Student: An aspartate sits on a loop of the target, right beside an arginine, so a binder meets opposite charges side by side. The protein is a VapC9 PIN-like domain-containing protein from Nitrosopumilaceae, and the starting design is an 84-residue minibinder.

Target: MARVVCDTSFLIHLATRRIHNIDSLEAEVGQVRFAVPLQVVSELRGLRRDPARSAGAGAALERAAPMERIKIPGDTADGALAAHAGSGVIIATMDRGLKRRVREAGGSVMSFHGDRIVLETH

Starting binder: QKLSKEELREEFADELIEEAEYAAREMKEASDEEAEDLLKSFALFASVDSRQEVEHGELPQEDAEEIYERAMKIVEDELERKRQ

Computed backbone of the complex, before any changes:
């Protein structure tokens, strides 16, 4: 079983894309269990107040509805996620800066490339 | 082996443009309604992604806005093309 903690950028993609390689990914790392930080949920709720962003943020929140909510310490979602990466969880993000911080901490990153998930373990 | 600020800008621009081009290709195969939804979803993603780069201190606000507009032009041009 692989615990995967999502940031906002990843959830936006997950709400609009199907993961075509999910079976082969799970054969490699075990069943994937997504979780979402409370800070990410708050960010998406904030984005809903903007009419231009409301539909997309709502879709992301709906996709996140079955996920475990987690509370991680930190002032920002990015800082909190980077610090959490050293705990043996996978960080799912599209954010270049967060990917670098997670890799520098020795953690694993999951991201979309087209309709496929790319996993970088360490 | 840290990237320069210019290299970080180029990396962000290249990848956001690649995402925009992917969205535009999906729009070509979509109905008019679905294509509009794809554009809105890309716009949300691009706005979040560019804001995160600015908040990280890796990208000036002015550059993030320019790159966002370049990416949006790709998907907006595709929507306009479909409506003709």
């Amino acid at each position: 079983m692989a615990r995967v903690v999502c940031d906002t950028s990843f959830l936006i993609h997950l709400a609009t894309r199907r993961i075509h390689n999910i079976d082969s990914l799970e054969a490699e790392v075990g069943q994937v269990r997504f979780a979402v930080p409370l800070q990410v949920v708050s960010e998406l709720r904030g984005l809903r107040r903007d009419p231009a962003r409301s539909a997309g943020a709502g879709a992301a929140l709906e996709r996140a509805a079955p996920m475990e909510r987690i509370k991680i310490p930190g002032d920002t979602a990015d800082g909190a996620l980077a610090a959490h990466a050293g705990s043996g969880v996978i960080i799912a993000t599209m954010d270049r800066g967060l990917k670098r911080r997670v890799r520098e901490a020795g953690g694993s990153v999951m991201s979309f490339h087209g309709d496929r998930i790319v996993l970088e373990t360490h | 082996q840290k990237l320069s600020k210019e290299e970080l800008r180029e990396e962000f621009a290249d990848e956001l443009i690649e995402e925009a081009e992917y969205a535009a290709r999906e729009m070509k195969e979509a109905s008019d309604e679905e294509a509009e939804d794809l554009l809105k979803s890309f716009a949300l993603f691009a706005s979040v992604d560019s804001r995160q780069e600015v908040e990280h201190g890796e990208l000036p606000q002015e550059d993030a806005e320019e790159i966002y507009e370049r990416a949006m032009k790709i998907v907006e041009d595709e929507l306009e093309r479909k409506r003709q």

Tutor: That pair is target Asp95 and Arg96. Every structure and every effect on binding here comes from computation, not experiment. Each candidate mutates the incumbent, the best binder so far, and is compared with it.

Student: Suppose we introduce E19Q/Y22F/S47V/R51Y. What happens to binding?

Tutor: Predicted binding decreases. In binder helix 1, Glu19 bonds to target His13 and Arg17, and Tyr22 rests against Arg17 and Gly114. In helix 2, Ser47 hydrogen-bonds to target Arg53, and Arg51 pairs with Glu43. The candidate has no reliable pose, so no single mutation can be blamed.

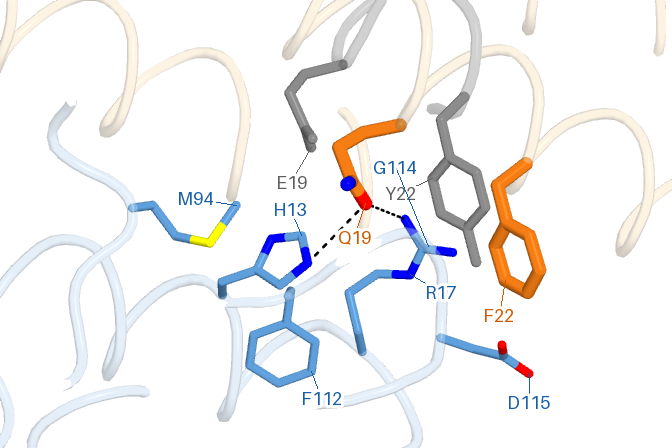
E19Q and Y22F near target His13, Arg17 and Gly114, with old side chains gray, new ones orange and target residues blue. In every panel, a dashed line is a polar contact in that particular model; some don't hold up in repeat predictions, and the text doesn't count them.

Student: Choose one label for S47D: beneficial, detrimental or neutral.

Tutor: Detrimental, by prediction. Aspartate might seem a natural partner for target Arg53, but serine's hydrogen bond gives way to an uncertain pose. The contacts don't say why.

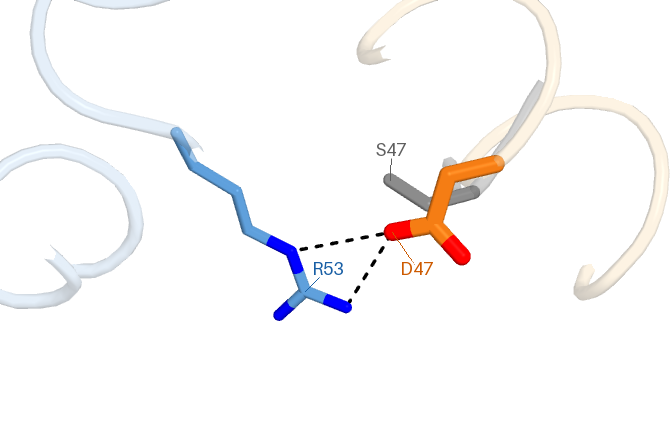
S47D beside target Arg53.

Student: Is E15Q likely to harm binding?

Tutor: Yes, harm is predicted. Binder Glu15, in helix 1, lies against target Arg96 and forms a salt bridge with it. Glutamine keeps the shape without the charge, which may explain why no dependable pose emerges.

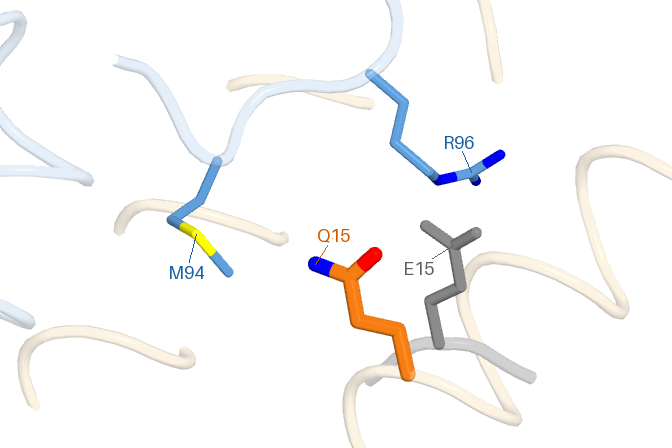
E15Q near target Met94 and Arg96.

Student: What happens with E15Q/E18Q/F45I/E53S?

Tutor: Computed binding drops. Besides neutralizing Glu15, this replaces binder Phe45, which covers target Ser9, His13 and Met94. Binder Glu18 only grazes target His113, and Glu53 sits near the like-charged Asp95. Removing that possible repulsion doesn't rescue the pose.

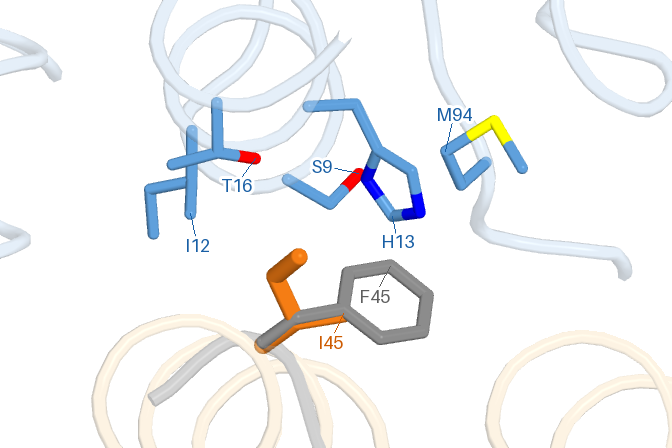
F45I among target Ser9, Ile12, His13 and Met94.

Student: Which label fits E18L/E19R/L44I/V48A?

Tutor: Predicted detrimental, with no settled pose. In helix 2, binder Leu44 nestles against target Ile12, Arg53, Gly56 and Ala57, and Val48 against Thr8 and Ile12. Reshaping them may loosen that packing, while the new Arg19 could repel target Arg17.

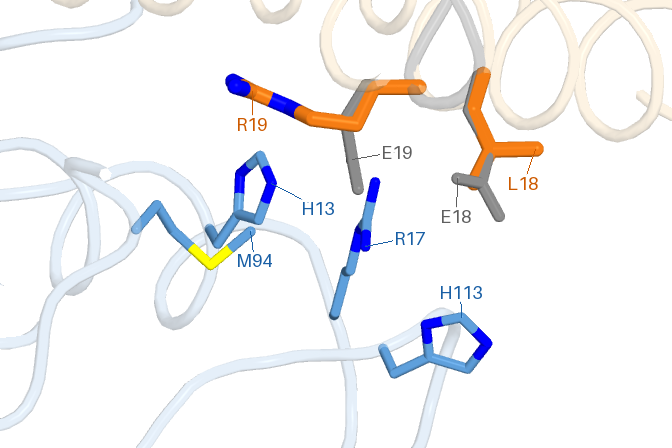
E19R and E18L, overlaid on the earlier pose, near target His13, Arg17 and His113.

Student: Is H56K likely to hurt?

Tutor: Yes, predicted binding falls. Binder His56, in helix 2, hydrogen-bonds to target Asp78 and touches Gly97. Lysine could in principle pair with that acid, yet the candidate finds no convincing placement.

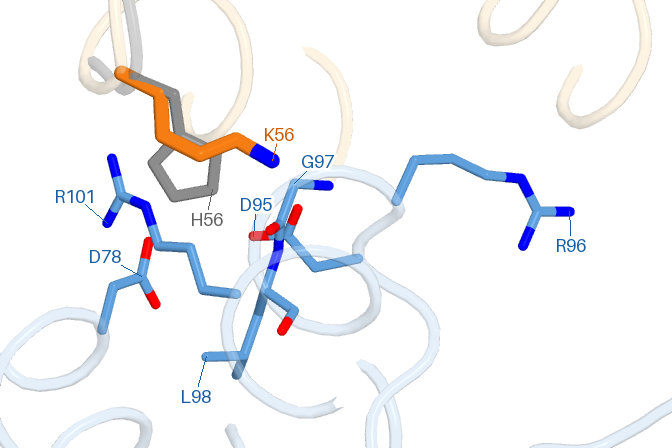
H56K, overlaid on the earlier pose, near target Asp78, Asp95 and Gly97.

Student: And what happens with H56R?

Tutor: Predicted binding increases greatly, making this the incumbent. Binder Arg56 forms salt bridges with both target Asp78 and Asp95 and lies against Gly97 and Arg101, despite the positive charges of Arg100 and Arg101. Its broad guanidinium group probably spans the two acids better than lysine or histidine can. Binder Asp49 also ends up near target Asp95.

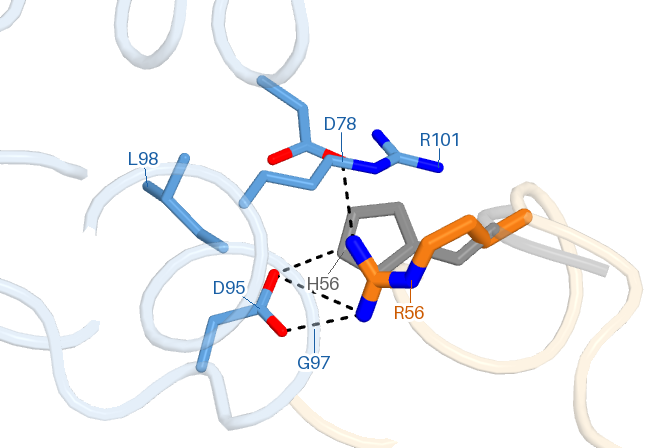
H56R with target Asp78, Asp95, Gly97 and Arg101.

Student: How would you label E15R/F45Y/E53Q/R56K?

Tutor: Strongly detrimental in the prediction, with no trustworthy pose. It gives up the binder's Arg56, turns a positive charge toward target Arg96, adds a hydroxyl to Phe45 and neutralizes Glu53. Their separate costs are unknown.

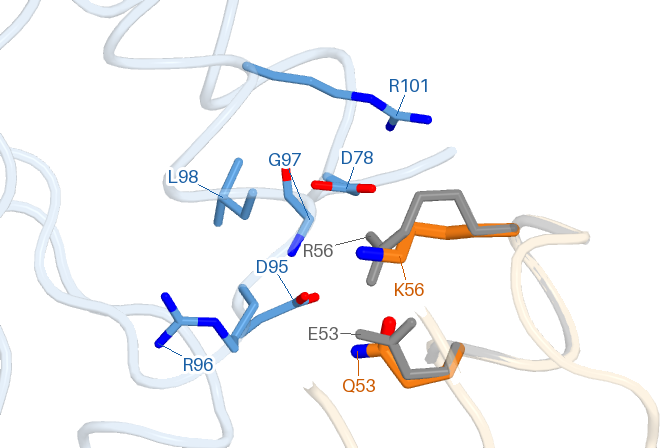
R56K and E53Q, overlaid on the earlier pose, near target Asp78, Asp95 and Arg96.

Student: Is R51M likely to be harmful?

Tutor: Yes, severely, as computed. In the incumbent, Arg51 only brushes target Glu43 and Leu47, and methionine makes no lasting contact. Attraction to Glu43 may matter, but such slight contacts don't explain so large a loss.

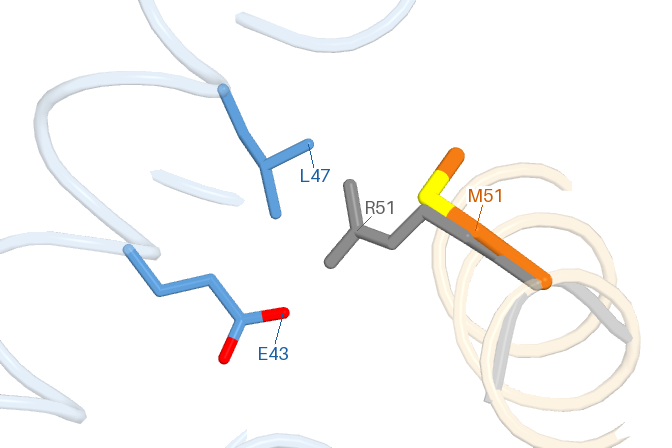
R51M near target Glu43 and Leu47.

Student: What does L44Q/F45L/Q52E/R56G do?

Tutor: Modelled binding decreases, and the binder shifts. Its positions 44 and 45 lose their hold, and Gly56 hardly reaches target Arg100. Binder residue 52 leaves target Asp95 and, as glutamate, pairs with Arg100. That new salt bridge apparently cannot repay the lost packing and arginine bridges.

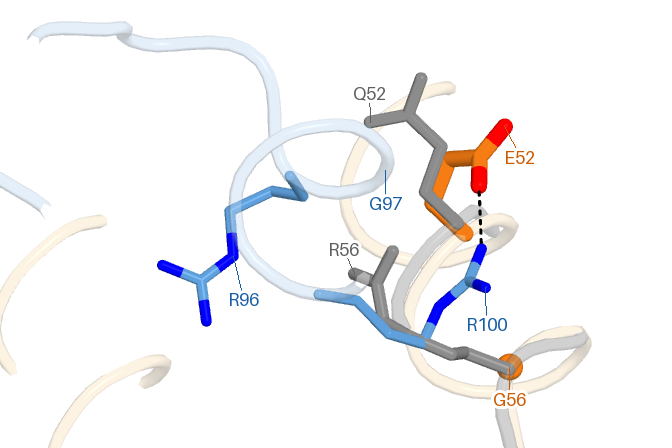
R56G and Q52E near target Arg96, Gly97 and Arg100, with the old binder overlaid on the new pose.

Student: Pick a label for E19Y/F45Y/R51K/E53D.

Tutor: Highly detrimental, by prediction, and the pose is unresolved. The binder's Glu19 salt bridge to target Arg17 is sacrificed, Phe45 becomes more polar, and positions 51 and 53 keep their charges on shorter side chains. Any could contribute.

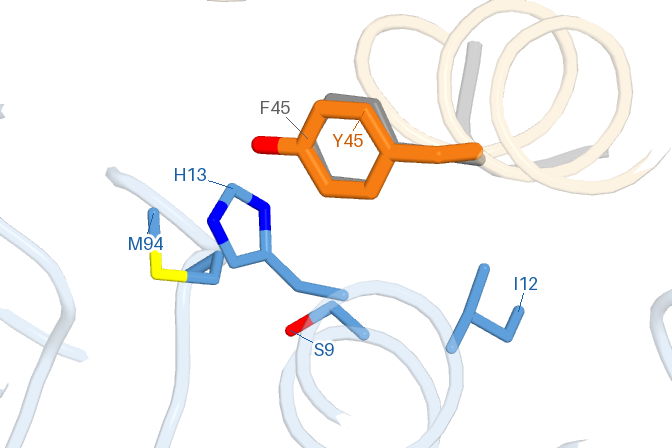
F45Y among target Ser9, Ile12, His13 and Met94.

Student: Would D49L be harmful?

Tutor: No, a large gain is predicted, and it becomes the incumbent. In helix 2, binder Asp49 faced target Asp95 with the same charge. Leucine packs against it instead, plausibly replacing repulsion with a snug fit. Target Arg96 also changes partners, releasing binder Glu15 and gaining a salt bridge to Glu53 and a backbone hydrogen bond with Leu8.

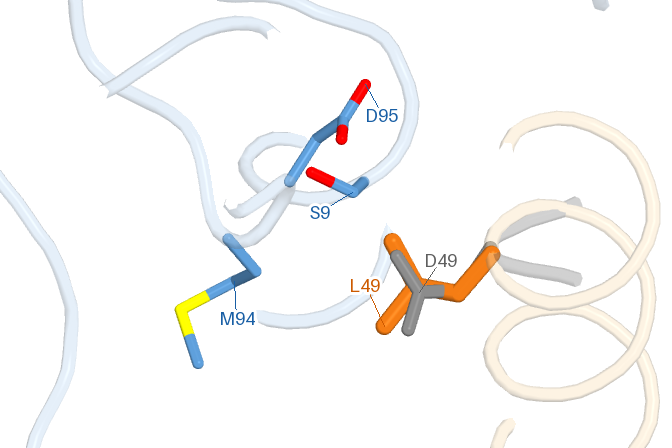
D49L near target Ser9, Met94 and Asp95.

Student: What happens if we introduce Q1M?

Tutor: Predicted binding stays put, so the incumbent remains. Neither residue at the binder's tip keeps contact with the target.

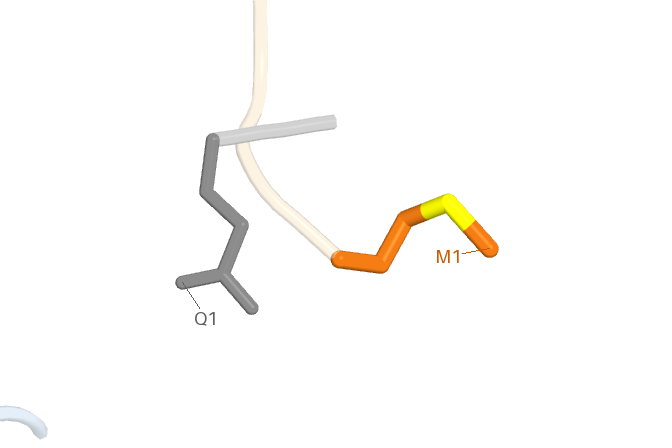
Q1M, with the old binder overlaid on the new pose and no target residue close enough to draw.

Student: Your label for L8I?

Tutor: Predicted detrimental. Binder position 8, in helix 1, loses its backbone hydrogen bond with target Arg96 and just skims Arg100. Isoleucine branches close to the backbone, which may suit this helix less well.

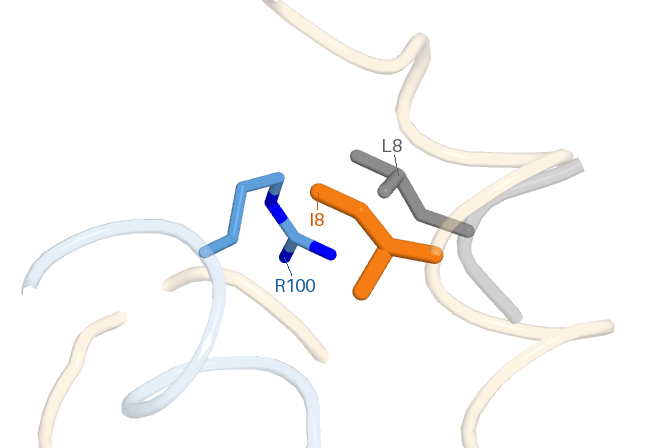
L8I near target Arg100, with the old binder overlaid on the new pose.

Student: Is L8D likely to do harm?

Tutor: No, it is predicted neutral and isn't kept. Aspartate trades the backbone bond for a salt bridge with target Arg96, and binder Glu11 and Glu15 settle against that arginine again. The backbone bond therefore seems replaceable.

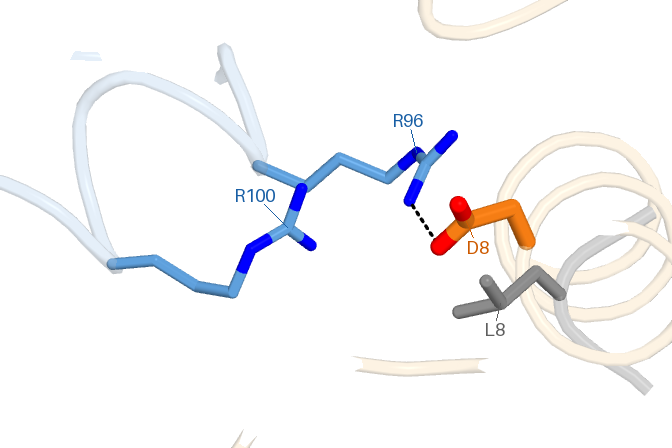
L8D near target Arg96 and Arg100.

Student: What happens with E58D?

Tutor: Computed binding holds level, and the incumbent stays. Either acid in this binder loop pairs with target Arg100. Binder Arg56 loses its bridge to target Asp78 without evident cost.

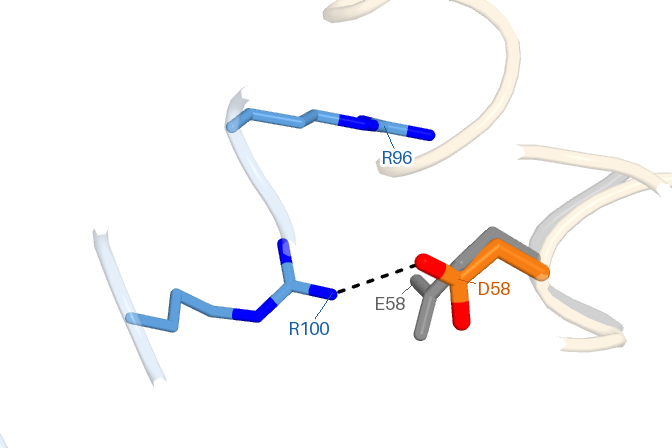
E58D near target Arg96 and Arg100.

Student: Choose a label for Q52V.

Tutor: Very detrimental, as modelled. Binder Gln52, in helix 2, only lightly touches target Asp78 and Asp95, yet valine leaves no credible pose. Perhaps a branched, nonpolar side chain sits badly beside these acids.

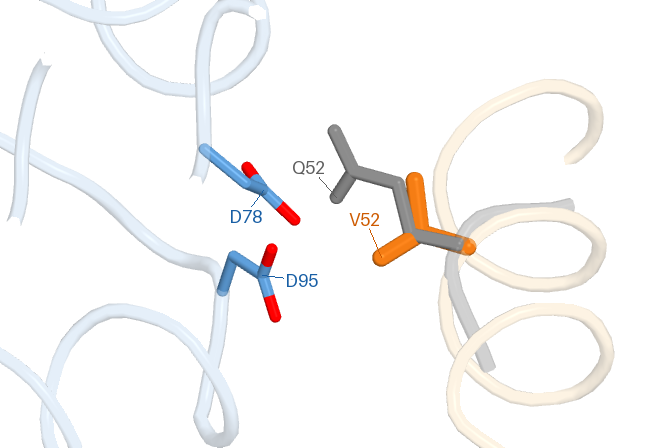
Q52V, overlaid on the earlier pose, near target Asp78 and Asp95.

Student: Is E19L/Q52N/E58D/E65A likely to be harmful?

Tutor: No, it is predicted beneficial and becomes the incumbent. Binder Asn52 hydrogen-bonds to target Asp95, and Asp58 bridges both Arg100 and Arg101. Leu19 gives up target His13 and Arg17 and merely grazes Met94, while position 65, in helix 3, stays off the interface. Binder Glu11 moves from target Arg96 to Arg100. E58D alone was neutral, and the gain can't be assigned to any one mutation.

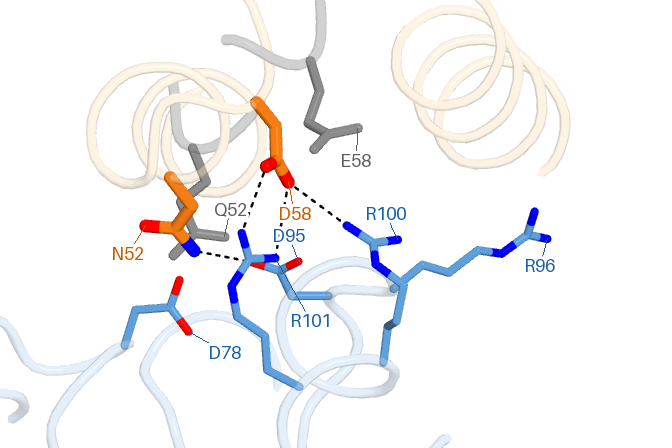
E58D and Q52N with target Asp78, Asp95, Arg100 and Arg101.

Student: What happens with L44S/F45Y/R56D/A65K?

Tutor: Predicted binding falls sharply, with no secure pose. Serine removes most of binder Leu44's packing surface, Phe45 gains a hydroxyl, and Asp56 would confront target Asp78 and Asp95. Repulsion and lost packing are both plausible causes.

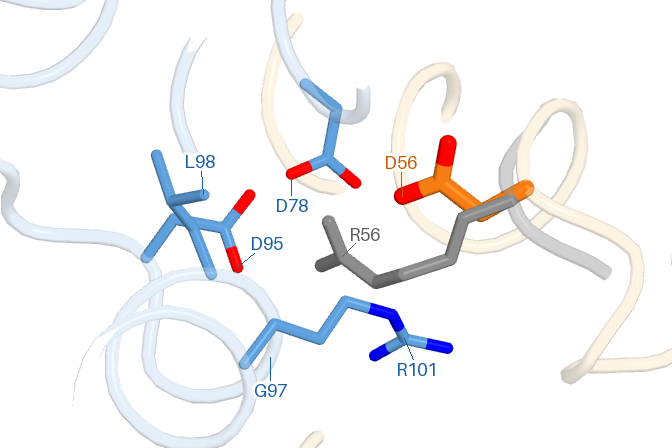
R56D, overlaid on the earlier pose, near target Asp78, Asp95 and Arg101.

Student: So which design is best overall?

Tutor: The one carrying E19L/D49L/Q52N/H56R/E58D/E65A. It is predicted to bind far better than the start, with a confidently modelled interface.

Final binder: QKLSKEELREEFADELIELAEYAAREMKEASDEEAEDLLKSFALFASVLSRNEVERGDLPQEDAAEIYERAMKIVEDELERKRQ

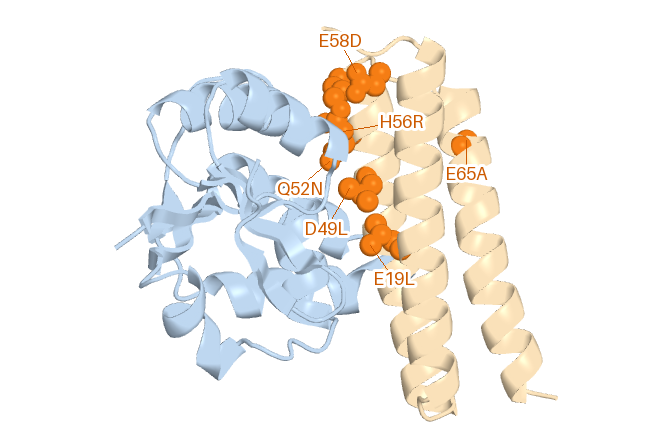
The final complex, with the target pale blue, the binder pale orange and side chains that differ from the start as orange spheres.

Student: What does this target want from a binder?

Tutor: The predictions favor careful matching around target Asp95: arginine at binder position 56, which also reaches Asp78, leucine at 49, and a polar amide at 52. They favor acids at binder positions 11, 15, 18 and 58, facing target Arg96, Arg100 and Arg101. Binder Leu44, Phe45 and Val48 supply hydrophobic packing over the target helix bearing Thr8, Ile12 and His13, though they were only mutated in combinations.

The predictions argue against an acid at binder position 47 or 49, lysine at 56, valine at 52, isoleucine at 8, and glutamine at 15. They also favor keeping binder Arg51, however slight its contacts look.